Q: What surface of the target does the binder cover?

A: A patch of strands and neighboring loops on a subtilisin inhibitor-like protein from Micrococcales, offering aromatic and aliphatic side chains along with exposed backbone. Every structure and every effect on binding here is a model's prediction, not a measurement.

Q: The target sequence is: MTWTRSLAPALLALPLLTACSGADSDGDADSTDSATSSDIATADPAECSGVALVVDTGDMPDTGVAGTWCIEADAAIAATEVLAQAGVETEGTQEFGDAVVCRVNGVPAEDTTLLADDGSEIVETCEGMPSADAYWSLWLQTDGAWEYAPEGVDTLQVEPGSALGLLFVLNGQPESL

The starting design, a 63-residue minibinder, is: ESERKRRLKEKFREYVKENPDEFAKKFITNKAIKLYNYLFNDEDIEPDEDVEEAIEEFEELIQ

Predicted complex (target, then binder):
């Protein structure tokens, strides 16, 4: 009781598909990066895909210096370039140069008297190191938390998706952005 | 204590005078402000945790 035995040699022609190179895609030209200056004076830093900039005057009265910006960047960008594109000017010190931020957009001015908690007067002259009771602090946010920047403003590089911050600390307040 | 502070003052002045570009590139602004005020402020204040960390970072920098 053996029902079947047959051998059939089958020759199968296989079409070879060698596609490809020489497909000149003319459709690759739609990645247009327009250089755009973003007006972000009211922007939420969390919505910035480039570098957000925050300037916060803390417990010092704001005279129009505080703000938030979103600076367009595709790669790491100097902190000084972020500031320049936002139109934020920083002033360094005579003794320590631009590494130490003395004023932001001229604030505090040389004719402004700030008060320490002990009632002593503080005037920022930009000659030497700022008082620990009245100074601009530099911050970086990379993972949703603000931390002290690891370098001075003059050497710091900032990645897209990060934020740069300048916070005025008066008598130890506020402690963070 | 006051001897440690006096020696740190001298080393800090010498470093900044001899290495102005290195100071600008390597010593962080916020800790530098606090350290400088600790060293050259006339108050008898105890260094806080940030100042102690800044002292350690400075001492490593000047080795």
């Amino acid at each position: 009781m053996t029902w079947t035995r047959s051998l059939a040699p089958a020759l199968l022609a296989l079409p070879l598909l060698t596609a490809c190179s020489g497909a000149d895609s003319d459709g690759d030209a739609d990645s247009t990066d327009s250089a755009t200056s973003s007006d972000i004076a009211t922007a939420d830093p969390a919505e910035c895909s480039g570098v957000a900039l925050v300037v916060d005057t803390g417990d010092m009265p704001d005279t129009g210096v505080a703000g938030t910006w979103c600076i367009e960047a595709d790669a790491a960008i100097a902190a000084t370039e972020v500031l320049a594109q936002a139109g934020v000017e920083t002033e360094g010190t005579q003794e320590f140069g631009d590494a130490v931020v003395c004023r932001v957009n001229g604030v505090p001015a040389e004719d402004t008297t700030l008060l320490a908690d002990d009632g002593s007067e503080i005037v920022e002259t930009c000659e030497g190191m700022p008082s620990a009771d009245a100074y601009w602090s530099l911050w970086l946010q990379t993972d949703g938390a603000w931390e002290y920047a690891p370098e001075g403003v003059d050497t710091l590089q900032v990645e897209p998706g990060s934020a740069l911050g300048l916070l005025f600390v008066l008598n130890g307040q506020p402690e963070s952005l | 204590e006051s001897e440690r502070k006096r020696r740190l003052k001298e080393k800090f002045r010498e470093y900044v005078k001899e290495n102005p570009d290195e100071f600008a590139k390597k010593f962080i602004t916020n800790k530098a402000i606090k350290l400088y005020n600790y060293l050259f402020n006339d108050e008898d204040i105890e260094p806080d945790e940030d100042v102690e960390e800044a002292i350690e970072e400075f001492e490593e920098l000047i080795q």

How do they meet?

A: Mostly through the binder's third helix, which lies against target residues including V100, M129, L138 and Y148. Its second helix reaches target F96 and T155. Each mutant is made from, and compared with, the best design so far, the incumbent.

Q: What does K11L do?

A: Predicted binding is weaker, so the starting design stays. Neither lysine nor leucine at this first-helix position keeps contact with the target. Binder I28 gains target A99 and V100 while binder I33 loses V100, but these shifts give no clear explanation.

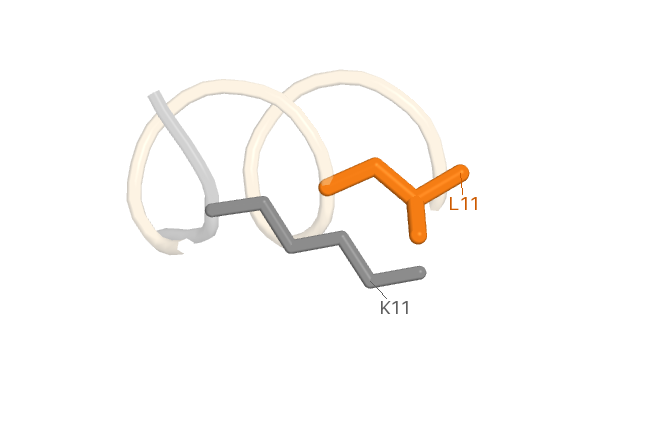
K11L, with the old side chain gray and the new one orange; target residues, blue in close-ups, are too distant to appear. In every panel, a dashed line is a polar contact in that particular model; some don't hold up in repeat predictions, and the text doesn't count them.

Q: And T29V?

A: Computed binding goes up sharply, and this mutant becomes the incumbent. Both side chains rest against target V100 from the third helix. Valine keeps threonine's branched shape but trades its hydroxyl for a methyl, which probably suits that nonpolar neighbor better.

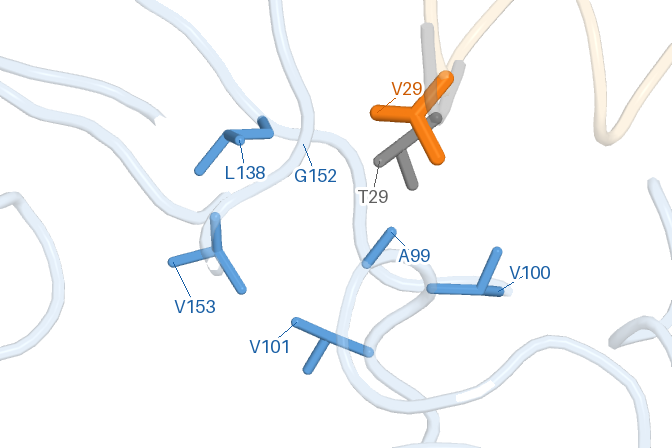
T29V among target A99, V100, V101 and L138.

Q: How does N37M fare?

A: It is much less likely to bind, by the model. In the third helix, binder N37 hydrogen-bonds to the backbone of target P130 and A132 and sits against S131 and A132. Methionine lacks the amide for those bonds, which may be why the model cannot place the mutant reliably.

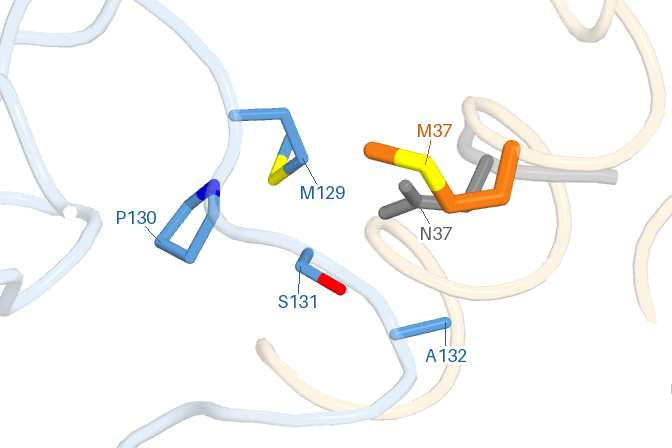
N37M beside target M129, P130, S131 and A132.

Q: What about N30Y?

A: The calculation strongly disfavors it. Binder N30, also in the third helix, touches target S137 and Y148 and hydrogen-bonds to the backbone of L138. Tyrosine meets target Y135, Y148 and Q173 but loses that bond, suggesting that ring contacts cannot replace it.

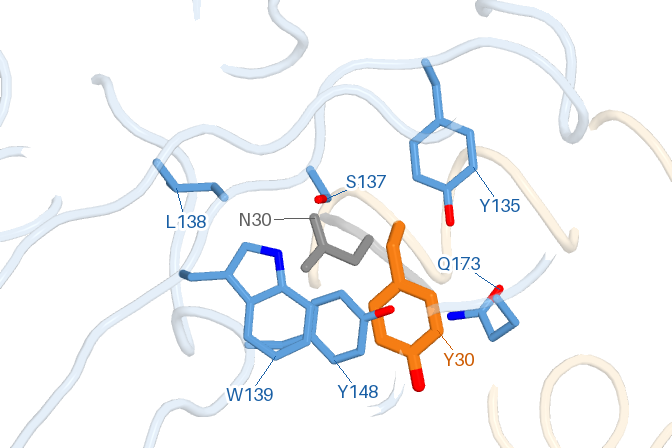
N30Y with target Y135, S137, L138, Y148 and Q173.

Q: What happens with A24K?

A: Predicted binding is essentially unchanged, and alanine stays. This second-helix residue only grazes target A99 and G152, whereas lysine lies against A99 and forms a salt bridge with target D154. The cost of restraining and partly dehydrating a lysine may offset the charge pairing.

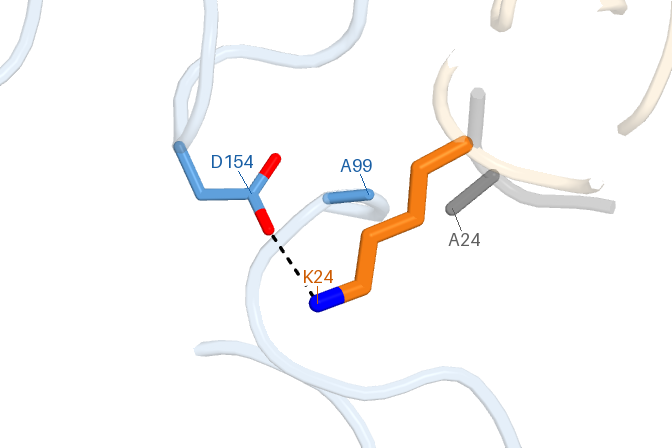
A24K near target A99 and D154.

Q: And K34G?

A: Computed binding drops steeply. In the incumbent, K34 only brushes target A132 and Y135, and glycine makes no lasting contact. Binder D50 also loses its hydrogen bond to target Y148, and binder I33 leaves target V100. Glycine's flexibility may loosen the third helix, which carries much of the interface.

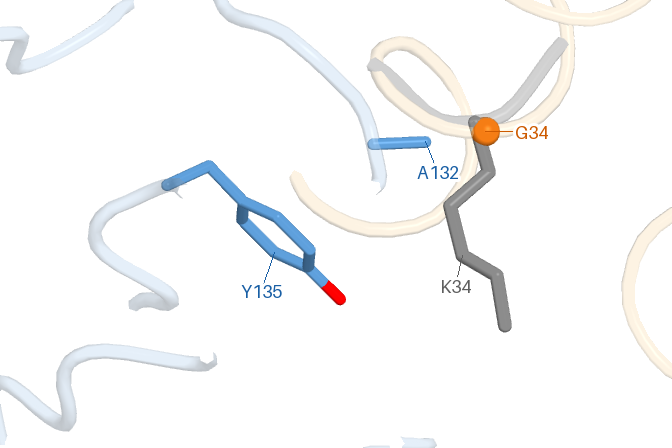
K34G alongside target A132 and Y135.

Q: What does N37Y do?

A: It is computed to be highly unfavorable. Asparagine's bonds to the backbone of target P130 and A132 give way to an uncertain binding arrangement. Tyrosine can hydrogen-bond, but its hydroxyl probably sits too far out to stand in for the short amide.

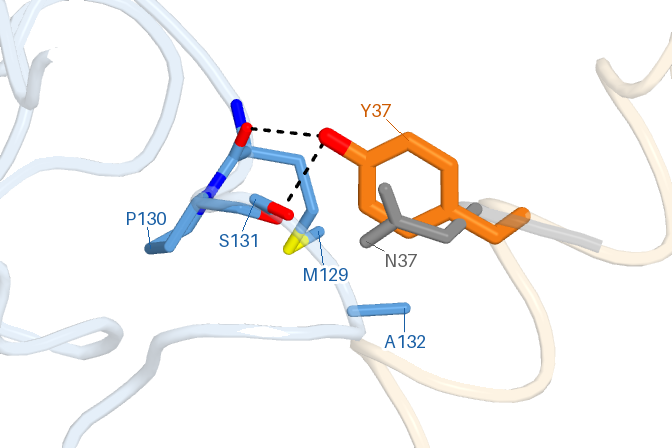
N37Y next to target M129, P130, S131 and A132.

Q: How about I28P?

A: Predicted binding is stronger, so I28P joins T29V in the incumbent. From the loop before the third helix, isoleucine leans on target Y148, while proline only skims Y148 through E151. Elsewhere, hydrogen bonds form between the backbones of binder A24 and target G152, and from binder K34 to Y148, although some contacts go, including binder D50's bond to Y148. The rigid proline may help by positioning the flanking helices.

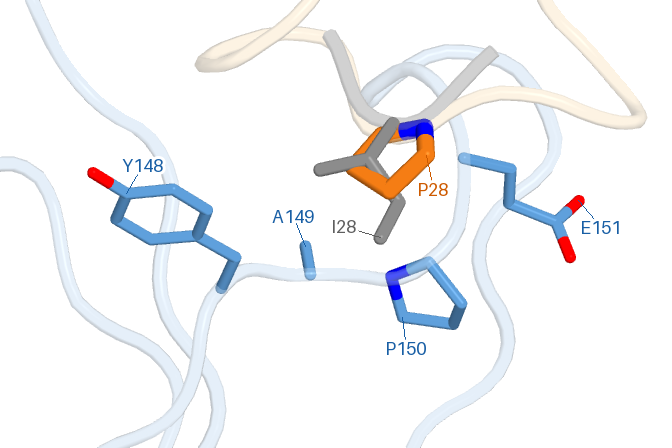
I28P with target Y148, A149, P150 and E151.

Q: What comes of N37L?

A: The model finds it far less likely to bind. The incumbent's N37 hydrogen-bonds to the backbone of target P130 and touches S131 and A132; with leucine, no dependable placement emerges. Leucine is close to asparagine in size, so the missing amide, more than bulk, seems to be the problem it shares with methionine and tyrosine.

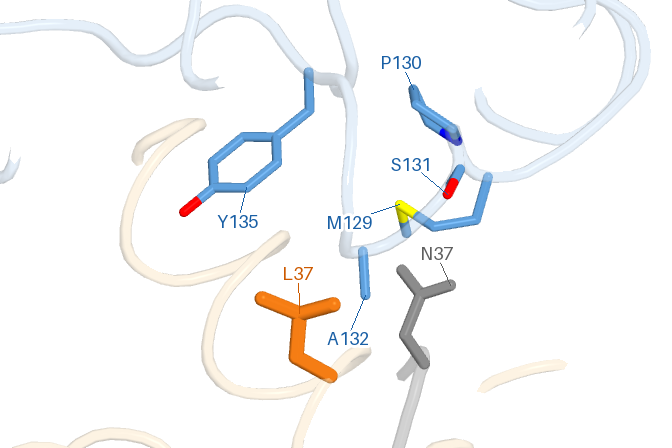
N37L near target P130, S131, A132 and Y135.

Q: And Y36L?

A: Predicted binding is much weaker. Binder Y36 lies against target F96 and M129 from the third helix, and the model is unsure how the leucine mutant sits. A broad aromatic ring plausibly fits those neighbors in a way that a smaller, branched side chain cannot.

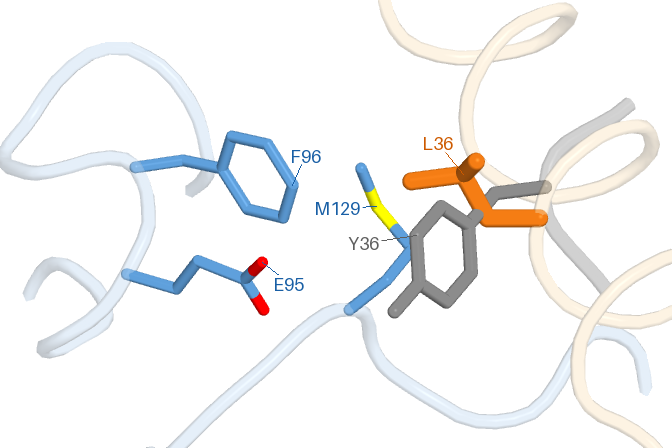
Y36L beside target E95, F96 and M129.

Q: What does A24L do?

A: The calculation favors it, and it is carried forward with I28P and T29V. Leucine keeps the backbone hydrogen bond to target G152 and adds contact with F96 and A99. Binder P20 also meets F96, and binder K17 forms a salt bridge with target E95. Since lysine here makes no difference in an earlier incumbent, covering the nonpolar patch may matter more than simply adding length.

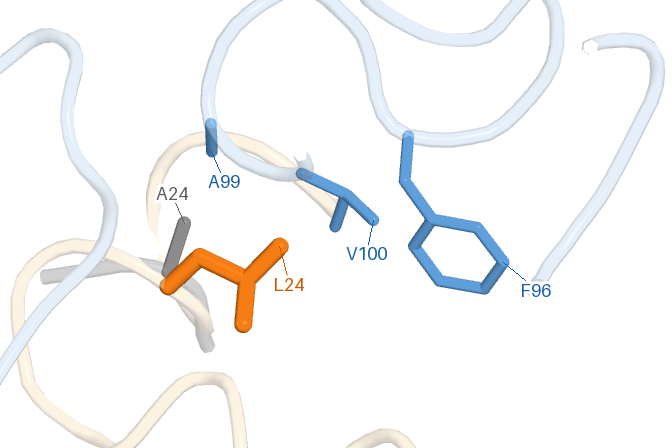
A24L with target F96, A99 and V100.

Q: How does N30M fare?

A: Computed binding goes down a long way. Methionine still touches target S137 and Y148 but cannot make asparagine's bond to the L138 backbone. Binder K17 and L24 also lose their polar links to the target. As with tyrosine, the missing bond to L138 is a likely cause.

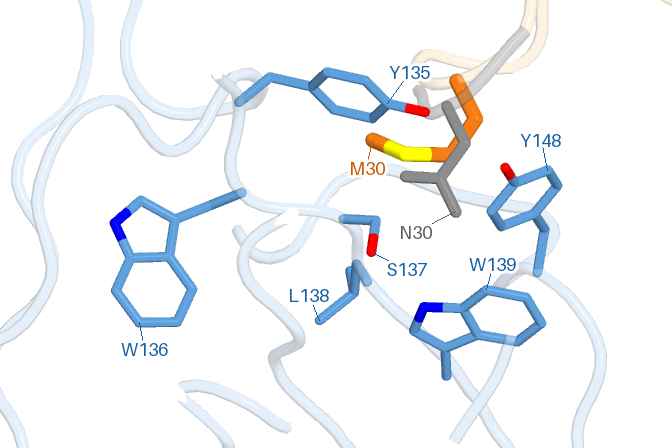
N30M among target S137, L138 and Y148.

Q: What about V29H?

A: It is computed to be unfavorable. Valine nestles against target V100 and L138; histidine keeps both, adds V101 and S137, and hydrogen-bonds to the W136 backbone. However, binder K17, P20 and L24 lose their respective links to target E95, F96 and G152. The larger, polar ring may gain local contacts at the expense of the wider fit.

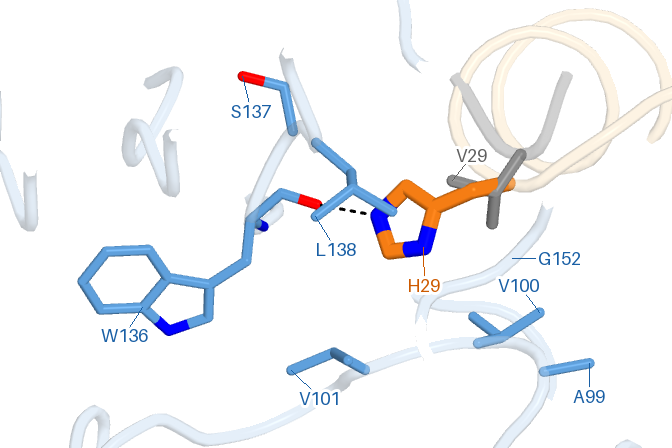
V29H with target V100, V101, W136, S137 and L138.

Q: And F12V?

A: This mutant is much less likely to bind, by the model. Binder F12, in the first helix, hardly reaches target F96, and valine has no persistent contact, so direct contact explains little. Binder K17, L24 and K25 lose links to target E95, G152 and T155, hinting that the phenylalanine supports the arrangement of the binder's helices.

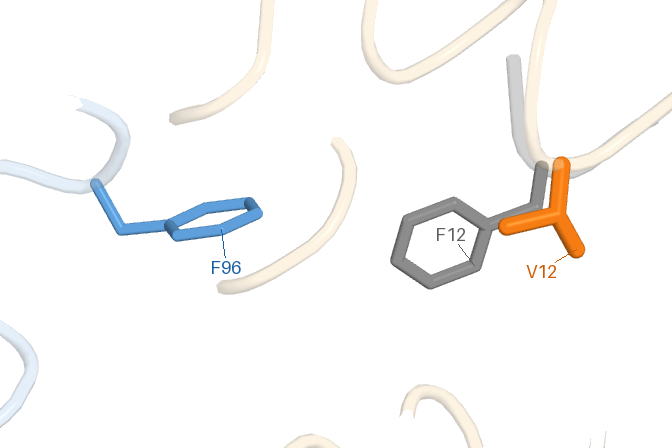
F12V near target F96.

Q: What happens with K31N?

A: Predicted binding is weaker. Both residues touch target Y148 from the third helix, but binder K17 loses its salt bridge, binder P20 and L24 lose some nonpolar contact, and binder E43 comes near target D133. Repulsion between those two negative charges may contribute.

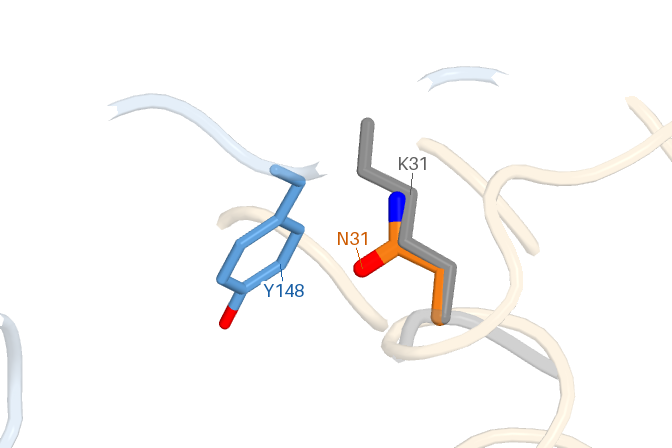
K31N beside target Y148.

Q: How about K34S?

A: It is heavily disfavored by the calculation. The incumbent's K34 hydrogen-bonds to target Y148, whereas serine merely grazes Y135. Binder D50 bonds to Y148 instead, while binder K17 and L24 lose their polar links. Glycine is also disfavored when the lysine lacks that bond, so a shared cause may be that both replacements support a helix poorly.

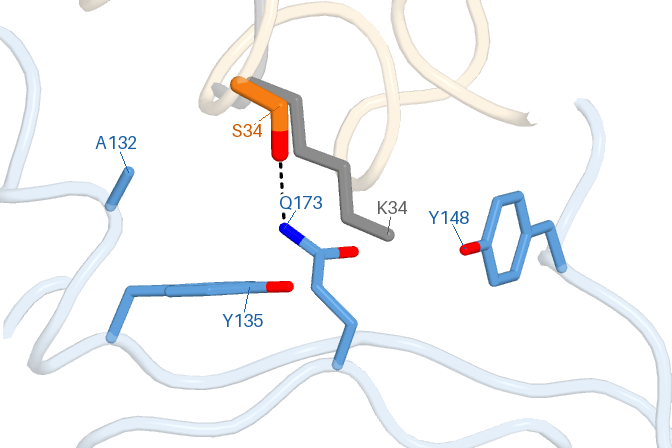
K34S with target A132, Y135, Y148 and Q173.

Q: Which design is best overall?

A: The one carrying A24L+I28P+T29V, with far stronger predicted binding than the start and a confidently modelled interface.

Its sequence is: ESERKRRLKEKFREYVKENPDEFLKKFPVNKAIKLYNYLFNDEDIEPDEDVEEAIEEFEELIQ

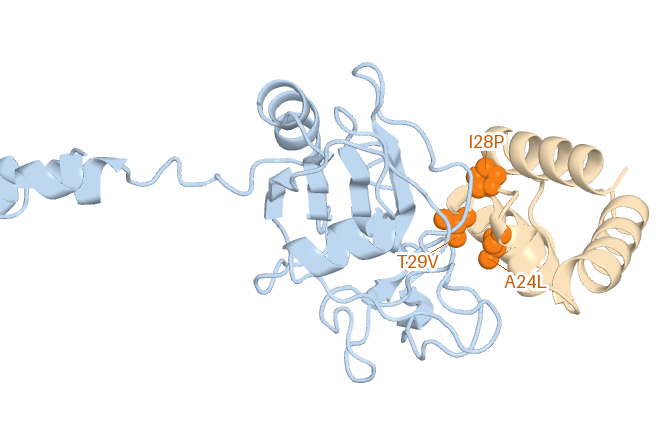
The whole final complex, with the target pale blue, the binder pale orange and the side chains of A24L+I28P+T29V as orange spheres.

Q: What does this target want from a binder?

A: The predictions favor nonpolar cover around target F96, A99, V100 and M129, supplied by leucine at binder position 24, compact valine at 29 and aromatic tyrosine at 36. They favor asparagines at binder positions 30 and 37, whose short amides reach the target backbone at L138 and at P130 and A132. Proline at 28, phenylalanine at 12 and lysines at 11, 31 and 34 are also preferred in the binder, perhaps partly for holding its shape.

They argue against hydrophobic or aromatic replacements for either asparagine, a polar side chain at 29, and shrinking binder F12, K34 or Y36. Extra contacts or a new salt bridge do not by themselves ensure stronger predicted binding.